# Reviewing nanobody substitutions against a thioesterase-like protein

The target is a fluoroacetyl-CoA-specific thioesterase-like domain-containing protein from Eubacteriales.

Target sequence: MENKTASKTIRVEEEQLACAMGSGSLFVLATPAVAALMEGAAAQLAQELLSSDELTTVGTQISIEHTSPTPLGAEVTAVARLVKTDGRFFYFDVSASDKKGEIAKGTHTRVSVKAVKFQDKADSKFDEV

Starting nanobody, numbered sequentially rather than by an antibody scheme: EVQLVESGGGLVQPGGSLTLSCAASGSLAGITYPAWYRQAPGKKRELVAGINKEGVLYYMDSVKGRFTISRDNAKNSVYLQMNSLRAEDTAVYYCAAVYVDEGFRRTRYWGQGTLVTVSS

Here is the predicted structure of the unmutated complex.
């Protein structure tokens, strides 16, 4: 179970550029978009590891270092690697690369929840007393 | 809300030049970036050039050195100077204005398009 991996690959679209996301001013792949791709790979891996169709995972932490820019139209691959599990918690190393090499690395934590019950609690969070 | 009207398209020979203009009904000063897109028959619409509010420029690789985007905030207008035109530049060209609000919601306003035909 430990050291299992999953990956996700995208081609950078204009909606993922920093200027288009409002996270920065340049026409380069935005750091939050890299984080979202890495989380997506980890969520995919976590879902494959769950023992019940009632379960899913939700993210509780992500920390990345984005060290290389990627332009519009380039391919980016994120990889999530399971480091350990601890009860309902899944701990990942995450990375992303383009054809010139690694562009980001970091860590990510997810927790398993009952999907319908968790959604119901979120939907009712601001219900009147 | 911003309304956009393009002009300046037409028929041109290979190697020729055209200037596209885009007039906006609302202020471009608040827009995150204006941009030019194009769509050739049977192809997806693609970002050709953009200019952010700090004046940082984007060009797709195939037009670098041939096309120049500019803006005139006083005239509330955006321009695309197209030089050394090639048959593959034939497309409908769209002006767009991208606004990203304080809640990080993106809205894109489109013009009606102007046809550029480069005949060989």
């Amino acid at each position: 179970m430990e050291n299992k991996t999953a990956s996700k690959t995208i081609r950078v679209e204009e909606e993922q550029l920093a200027c288009a996301m409002g996270s920065g001013s340049l026409f380069v792949l935005a750091t939050p978009a890299v984080a979202a791709l890495m989380e997506g790979a980890a969520a995919q891996l976590a879902q494959e590891l769950l023992s019940s169709d009632e379960l899913t995972t939700v993210g509780t932490q992500i920390s990345i270092e984005h060290t290389s820019p990627t332009p519009l139209g380039a391919e980016v691959t994120a990889v999530a690697r399971l480091v350990k599990t601890d009860g309902r918690f899944f701990y990942f190393d995450v990375s992303a690369s383009d054809k010139k090499g690694e562009i980001a690395k970091g860590t990510h934590t997810r927790v398993s929840v009952k999907a319908v019950k968790f959604q119901d609690k979120a939907d009712s969070k601001f219900d009147e007393v | 809300e911003v309304q956009l009207v393009e002009s300046g398209g037409g028929l041109v020979q290979p190697g020729g030049s055209l200037t596209l203009s885009c007039a906006a009904s609302g202020s471009l000063a608040g827009i995150t970036y204006p941009a030019w897109y194009r769509q050739a028959p049977g192809k997806k619409r693609e970002l050709v050039a953009g200019i952010n509010k700090e004046g940082v420029l984007y060009y797709m690789d195939s037009v670098k050195g041939r096309f120049t985007i500019s803006r005139d905030n006083a005239k509330n207008s955006v321009y695309l100077q197209m030089n050394s035109l090639r048959a593959e530049d034939t497309a409908v060209y769209y002006c767009a204005a991208v606004y990203v609000d304080e809640g990080f919601r993106r809205t894109r306003y489109w013009g009606q398009g102007t046809l550029v035909t480069v005949s060989s």

All structures and outcomes here are computed predictions, not measurements, and real binding may differ.

## p.Thr32Asn

The binder's Thr32, in CDR1, only grazes target Cys19. In silico, the affinity of the p.Thr32Asn design improves over the start.

Asn32 hydrogen-bonds to the Cys19 backbone, and binder Val100 gains contact with target Met21. The longer amide side chain probably reaches a backbone group that threonine cannot. The substitution is kept.

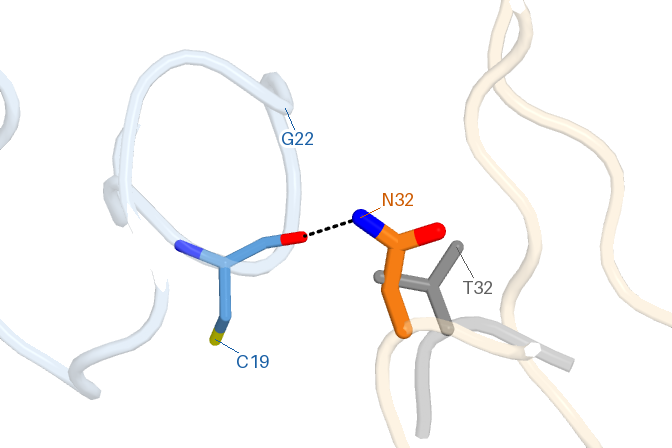
The p.Thr32Asn site, with the old side chain in gray, the new one in orange and target Cys19 and Gly22 in blue. Only one of the repeated predictions is pictured each time, with dashes for its possible hydrogen bonds; the text follows the consensus of the predictions, so the two can differ.

## p.Ile31Phe and p.Arg108Lys

Binder Ile31, in CDR1, has no stable target contact, while Arg108, in CDR3, forms a salt bridge with target Glu14. Here p.Ile31Phe with p.Arg108Lys raises predicted binding.

Phe31 also stays off the target, and Lys108 preserves the positive charge and the salt bridge. The contacts do not explain the gain or show which substitution supplies it. Both carry forward.

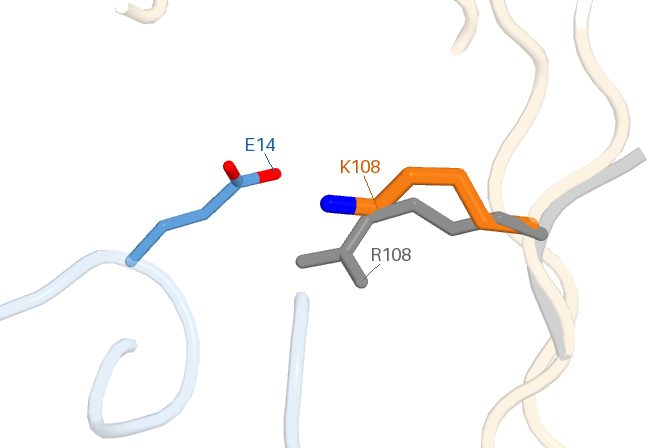
The p.Arg108Lys substitution beside target Glu14.

## p.Arg106Asn

In CDR3, Arg106 lies against target Glu15 and Ala20 and hydrogen-bonds to the Ala20 backbone. Next to the best design so far, the p.Arg106Asn design is predicted to bind about equally well.

Asn106 keeps the hydrogen bond without arginine's packing. Binder Val100 gains contact with Ala20, while Lys108 loses its salt bridge to target Glu14. These changes may offset one another. Arg106 stays.

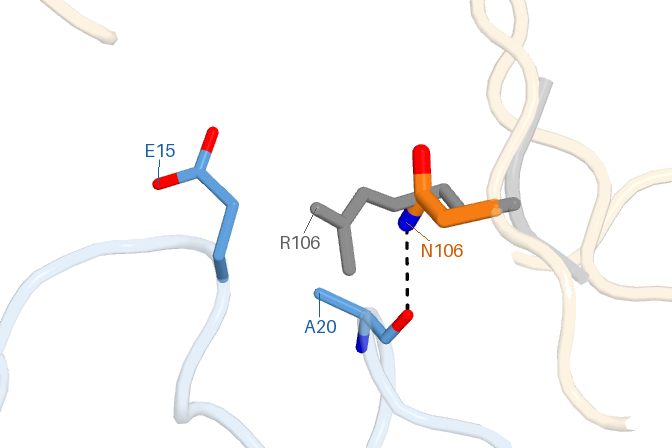
The p.Arg106Asn substitution with target Glu15 and Ala20.

## p.Tyr33Trp, p.Phe104Ser and p.Arg106Thr

Tyr33, in CDR1, hydrogen-bonds to target Glu14 and nestles against Glu14, Cys19, Ala20 and Phe27. In CDR3, Phe104 covers target Gly22, and Arg106 holds target Glu15 and Ala20. If p.Tyr33Trp, p.Phe104Ser and p.Arg106Thr are introduced, binding is expected to weaken sharply.

The binder can no longer be placed reliably on the target. Tryptophan may crowd its site while the smaller CDR3 residues give up packing, but these effects cannot be separated. None is kept.

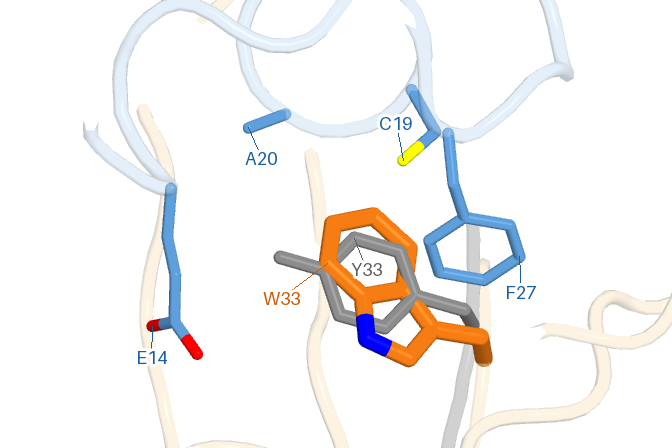
The p.Tyr33Trp substitution among target Glu14, Cys19, Ala20 and Phe27.

## p.Glu102Asp

Glu102, in CDR3, makes no lasting contact with the target. According to the prediction, p.Glu102Asp leaves the binder about as good at holding the target as before.

Asp102 does not engage the target either, so shortening this acidic side chain plausibly matters little. The best design so far is unchanged.

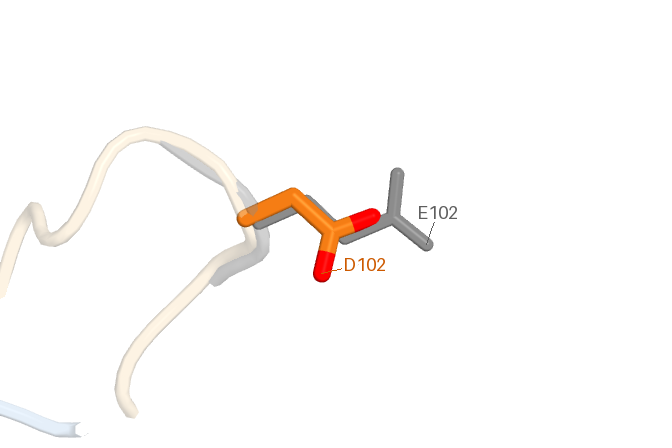
The p.Glu102Asp substitution, with no target residue near enough to draw.

## p.Phe104Ile

The ring of binder Phe104 rests on target Gly22. Computation places p.Phe104Ile far below the best design so far.

Ile104 has no stable target contact. Glycine leaves its backbone exposed, and the shorter, beta-branched isoleucine probably cannot lie across it as a flat ring does. Phe104 stays.

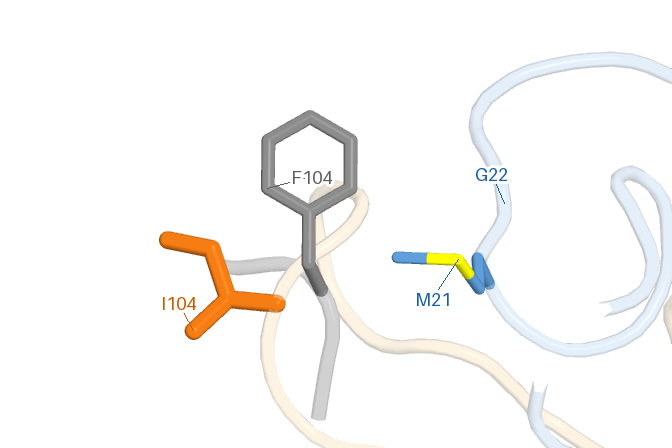
The p.Phe104Ile substitution near target Met21 and Gly22.

## p.Asn32Thr

Binder Asn32 hydrogen-bonds to the backbone of target Cys19, and p.Asn32Thr restores the starting residue. In silico, affinity declines relative to the best design so far.

Thr32 merely brushes Cys19, and binder Val100 loses contact with target Met21. This mirrors the first design and supports the inference that asparagine's reach helps. Asn32 is retained.

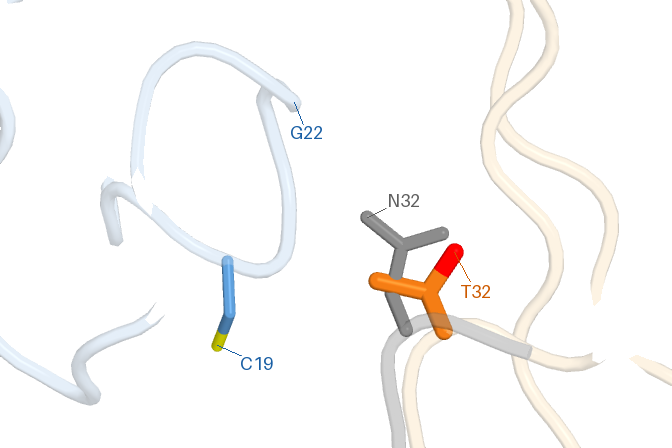
The p.Asn32Thr substitution with target Cys19 and Gly22.

## p.Pro34Val, p.Glu102Asp and p.Arg106Asn

Neither Pro34 in CDR1 nor Glu102 in CDR3 steadily touches the target, while binder Arg106 contacts target Glu15 and Ala20. Here the combination of p.Pro34Val, p.Glu102Asp and p.Arg106Asn raises modelled binding.

Val34 and Asp102 make no stable contacts, and Asn106 keeps the bond to the Ala20 backbone. Binder Val100 gains contact with Ala20, but Asn32 loses its bond to target Cys19, so that bond appears dispensable here. The other two substitutions are each neutral alone, which hints that Val34 helps, perhaps by adjusting the backbone beside binder Tyr33. It is not tested alone, however, and the effect may be joint. All three carry forward.

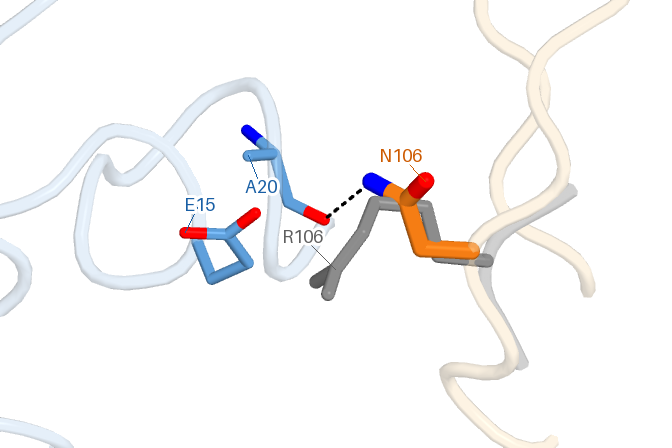
The p.Arg106Asn substitution in this combination, beside target Glu15 and Ala20.

## p.Tyr33Phe

Binder Tyr33 hydrogen-bonds to target Glu14, and p.Tyr33Phe removes its hydroxyl. This design is predicted to bind worse than the best design so far.

Phe33 still contacts target Glu14, Cys19, Ala20 and Phe27, but the hydrogen bond is gone, and binder Leu47 loses contact with Glu14. The hydroxyl probably helps hold that carboxylate in place. Tyr33 stays.

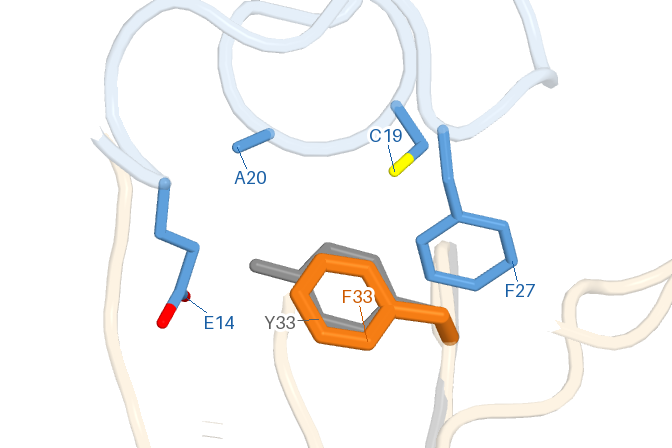
The p.Tyr33Phe substitution among target Glu14, Cys19, Ala20 and Phe27.

## p.Asn32Ile, p.Gly50Trp and p.Ile51Lys

Binder Asn32 now only skims target Cys19 and Gly22, and in CDR2, Gly50 and Ile51 lightly touch target Phe27. If p.Asn32Ile, p.Gly50Trp and p.Ile51Lys are introduced, binding is expected to weaken greatly.

No dependable bound structure emerges. Tryptophan may not fit in glycine's space, and lysine may put a charge where the nanobody fold prefers a hydrophobic residue, though no single cause is isolated. All three are dropped.

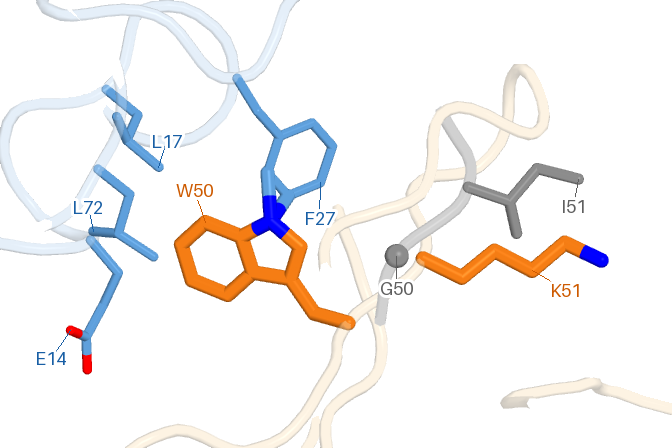
The p.Gly50Trp and p.Ile51Lys substitutions with target Glu14, Leu17, Phe27 and Leu72.

## p.Tyr33Phe, p.Ile51Leu and p.Phe104Pro

Binder Tyr33 bonds to target Glu14, Ile51 grazes target Phe27, and Phe104 covers target Gly22. According to the prediction, p.Tyr33Phe, p.Ile51Leu and p.Phe104Pro together make the binder far worse at holding the target.

The complex is too uncertain for contacts to be read. Losing the hydroxyl is already unfavorable alone, and proline may add to the cost by removing the aromatic ring and constraining CDR3. The design is set aside.

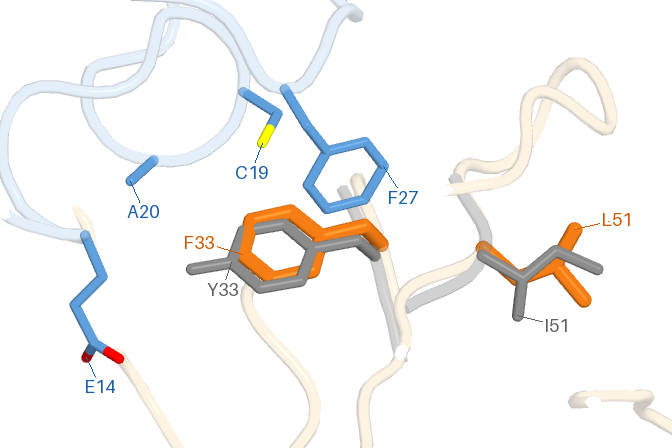
The p.Tyr33Phe and p.Ile51Leu substitutions with target Glu14, Cys19, Ala20 and Phe27.

## p.Phe104Met

With p.Phe104Met, a flexible thioether chain replaces the binder's ring over target Gly22. Computation places this design about level with the best design so far.

Met104 touches target Met21 and Gly22 only lightly. Being long and unbranched, it may follow this surface where isoleucine cannot, so aromaticity seems optional. Phe104 is retained.

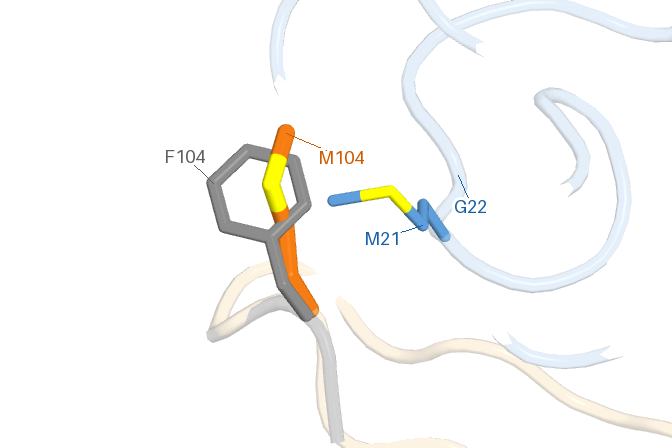
The p.Phe104Met substitution near target Met21 and Gly22.

## p.Asn32Arg and p.Val56Ala

Binder Asn32 brushes target Cys19 and Gly22, while Val56, in CDR2, sits against target Leu26. In silico, affinity with p.Asn32Arg and p.Val56Ala declines relative to the best design so far.

Arg32 lies on Gly22 and hydrogen-bonds to the target backbone at Gly22 and Gly24, but Ala56 hardly reaches target Leu26 and Phe27. Binder Glu54 loses its hydrogen bond to target Ser25, and Val100 its contact with target Ala20. The losses may outweigh the new bonds. Neither substitution is kept.

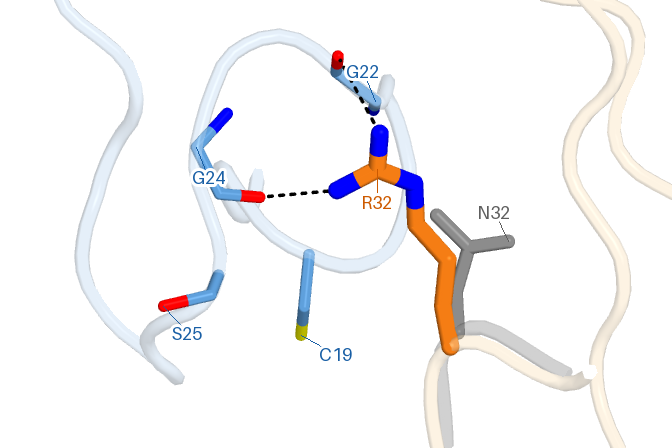
The p.Asn32Arg substitution with target Cys19, Gly22, Gly24 and Ser25.

## p.Tyr33Arg

Binder Tyr33 combines its bond to target Glu14 with packing that extends to Cys19, Ala20 and Phe27. Here p.Tyr33Arg lowers predicted binding by a wide margin.

Arg33 forms a salt bridge with Glu14, bonds to the Cys19 backbone and keeps much of the packing, and binder Asn106 settles against Ala20. However, binder Val100 loses target Ala20 and Gly22, and Glu54 loses its bond to target Ser25. Tyrosine's rigid ring may seat the surrounding loops in a way that a complementary charge cannot. Tyr33 stays.

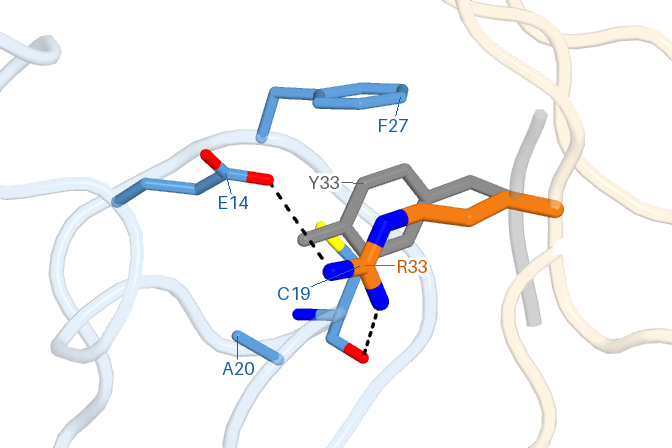
The p.Tyr33Arg substitution among target Glu14, Cys19, Ala20 and Phe27.

## p.Tyr33Phe and p.Asn52Met

Binder Tyr33 bonds to target Glu14, while Asn52, in CDR2, bonds to the backbone of target Ser25 and touches target Phe27. Next to the best design so far, the design with p.Tyr33Phe and p.Asn52Met is predicted to bind far worse.

Phe33 keeps target Cys19, Ala20 and Phe27 but loses Glu14. Met52 rests on Ser25 without a hydrogen bond, and binder Glu54 also loses its bond there. Removing polar anchors from two loops probably compounds the cost. Both substitutions are dropped.

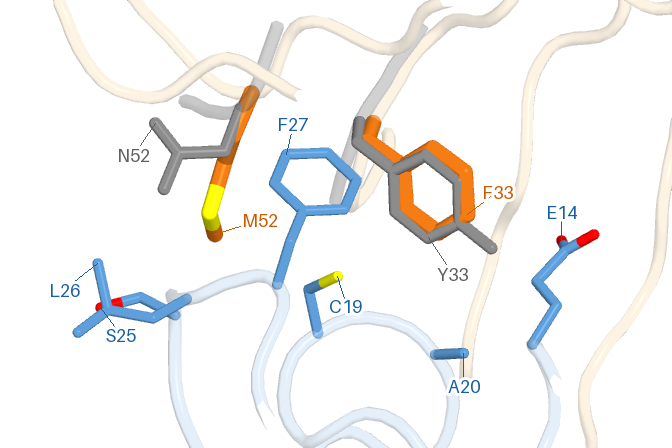
The p.Tyr33Phe and p.Asn52Met substitutions with target Glu14, Cys19, Ala20, Ser25, Leu26 and Phe27.

## p.Asn32Thr, p.Val56Thr and p.Asn106Arg

Binder Asn32 skims target Cys19 and Gly22, Val56 meets target Leu26, and Asn106 bonds to the backbone of target Ala20. If p.Asn32Thr, p.Val56Thr and p.Asn106Arg are introduced, binding is expected to weaken.

Thr32 grazes only Cys19, Thr56 still meets Leu26, and Arg106 keeps the backbone bond while adding packing against target Glu15 and Ala20. Binder Glu54 loses its bond to target Ser25. Thr32, unfavorable earlier, may contribute, as may a polar hydroxyl beside Leu26. None is kept.

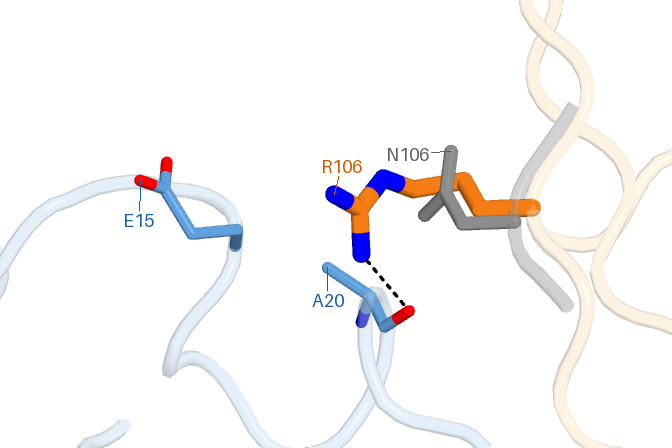
The p.Asn106Arg substitution beside target Glu15 and Ala20.

## The final design and what the target wants

The best design overall carries p.Ile31Phe, p.Thr32Asn, p.Pro34Val, p.Glu102Asp, p.Arg106Asn and p.Arg108Lys. It is predicted to bind far better than the start, with a confidently modelled interface.

Final sequence: EVQLVESGGGLVQPGGSLTLSCAASGSLAGFNYVAWYRQAPGKKRELVAGINKEGVLYYMDSVKGRFTISRDNAKNSVYLQMNSLRAEDTAVYYCAAVYVDDGFRNTKYWGQGTLVTVSS

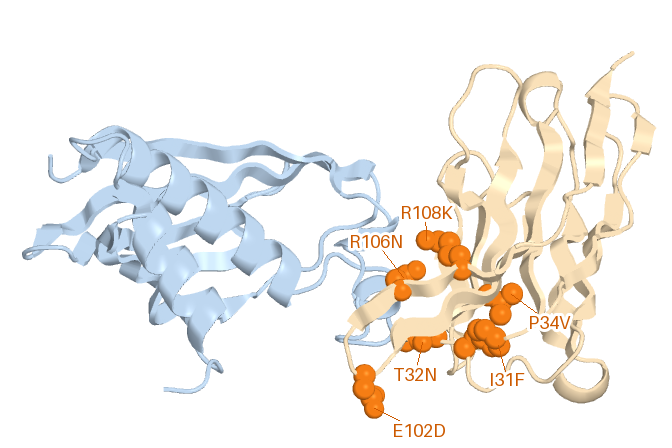
The final complex, with the target in pale blue, the binder in pale orange and side chains that differ from the start as orange spheres.

The predictions favor a binder that surrounds the target's helical Glu14 with hydrogen bonds from Tyr33 and framework Tyr37 and a salt bridge from Lys108. Position 33 appears to need both ring and hydroxyl. Along target Cys19 to Gly22, they favor asparagine over threonine at binder position 32, hydrophobic packing from Val100, phenylalanine or methionine at 104, and a backbone hydrogen bond from asparagine or arginine at 106.

On the target's loops, the favored design offers polar Asn52 and Glu54 to target Ser25, while binder Val56, Tyr58 and Leu47 cover the hydrophobic target residues Leu26, Phe27 and Leu72.

The predictions argue against phenylalanine or arginine at binder position 33 and isoleucine at 104. With less certainty, because the evidence comes from combinations, they disfavor bulk at 50, charge at 51, a nonpolar residue at 52, a smaller or polar one at 56, and serine or proline at 104. A new hydrogen bond or salt bridge is no assurance of better predicted binding when contacts in neighboring loops are lost.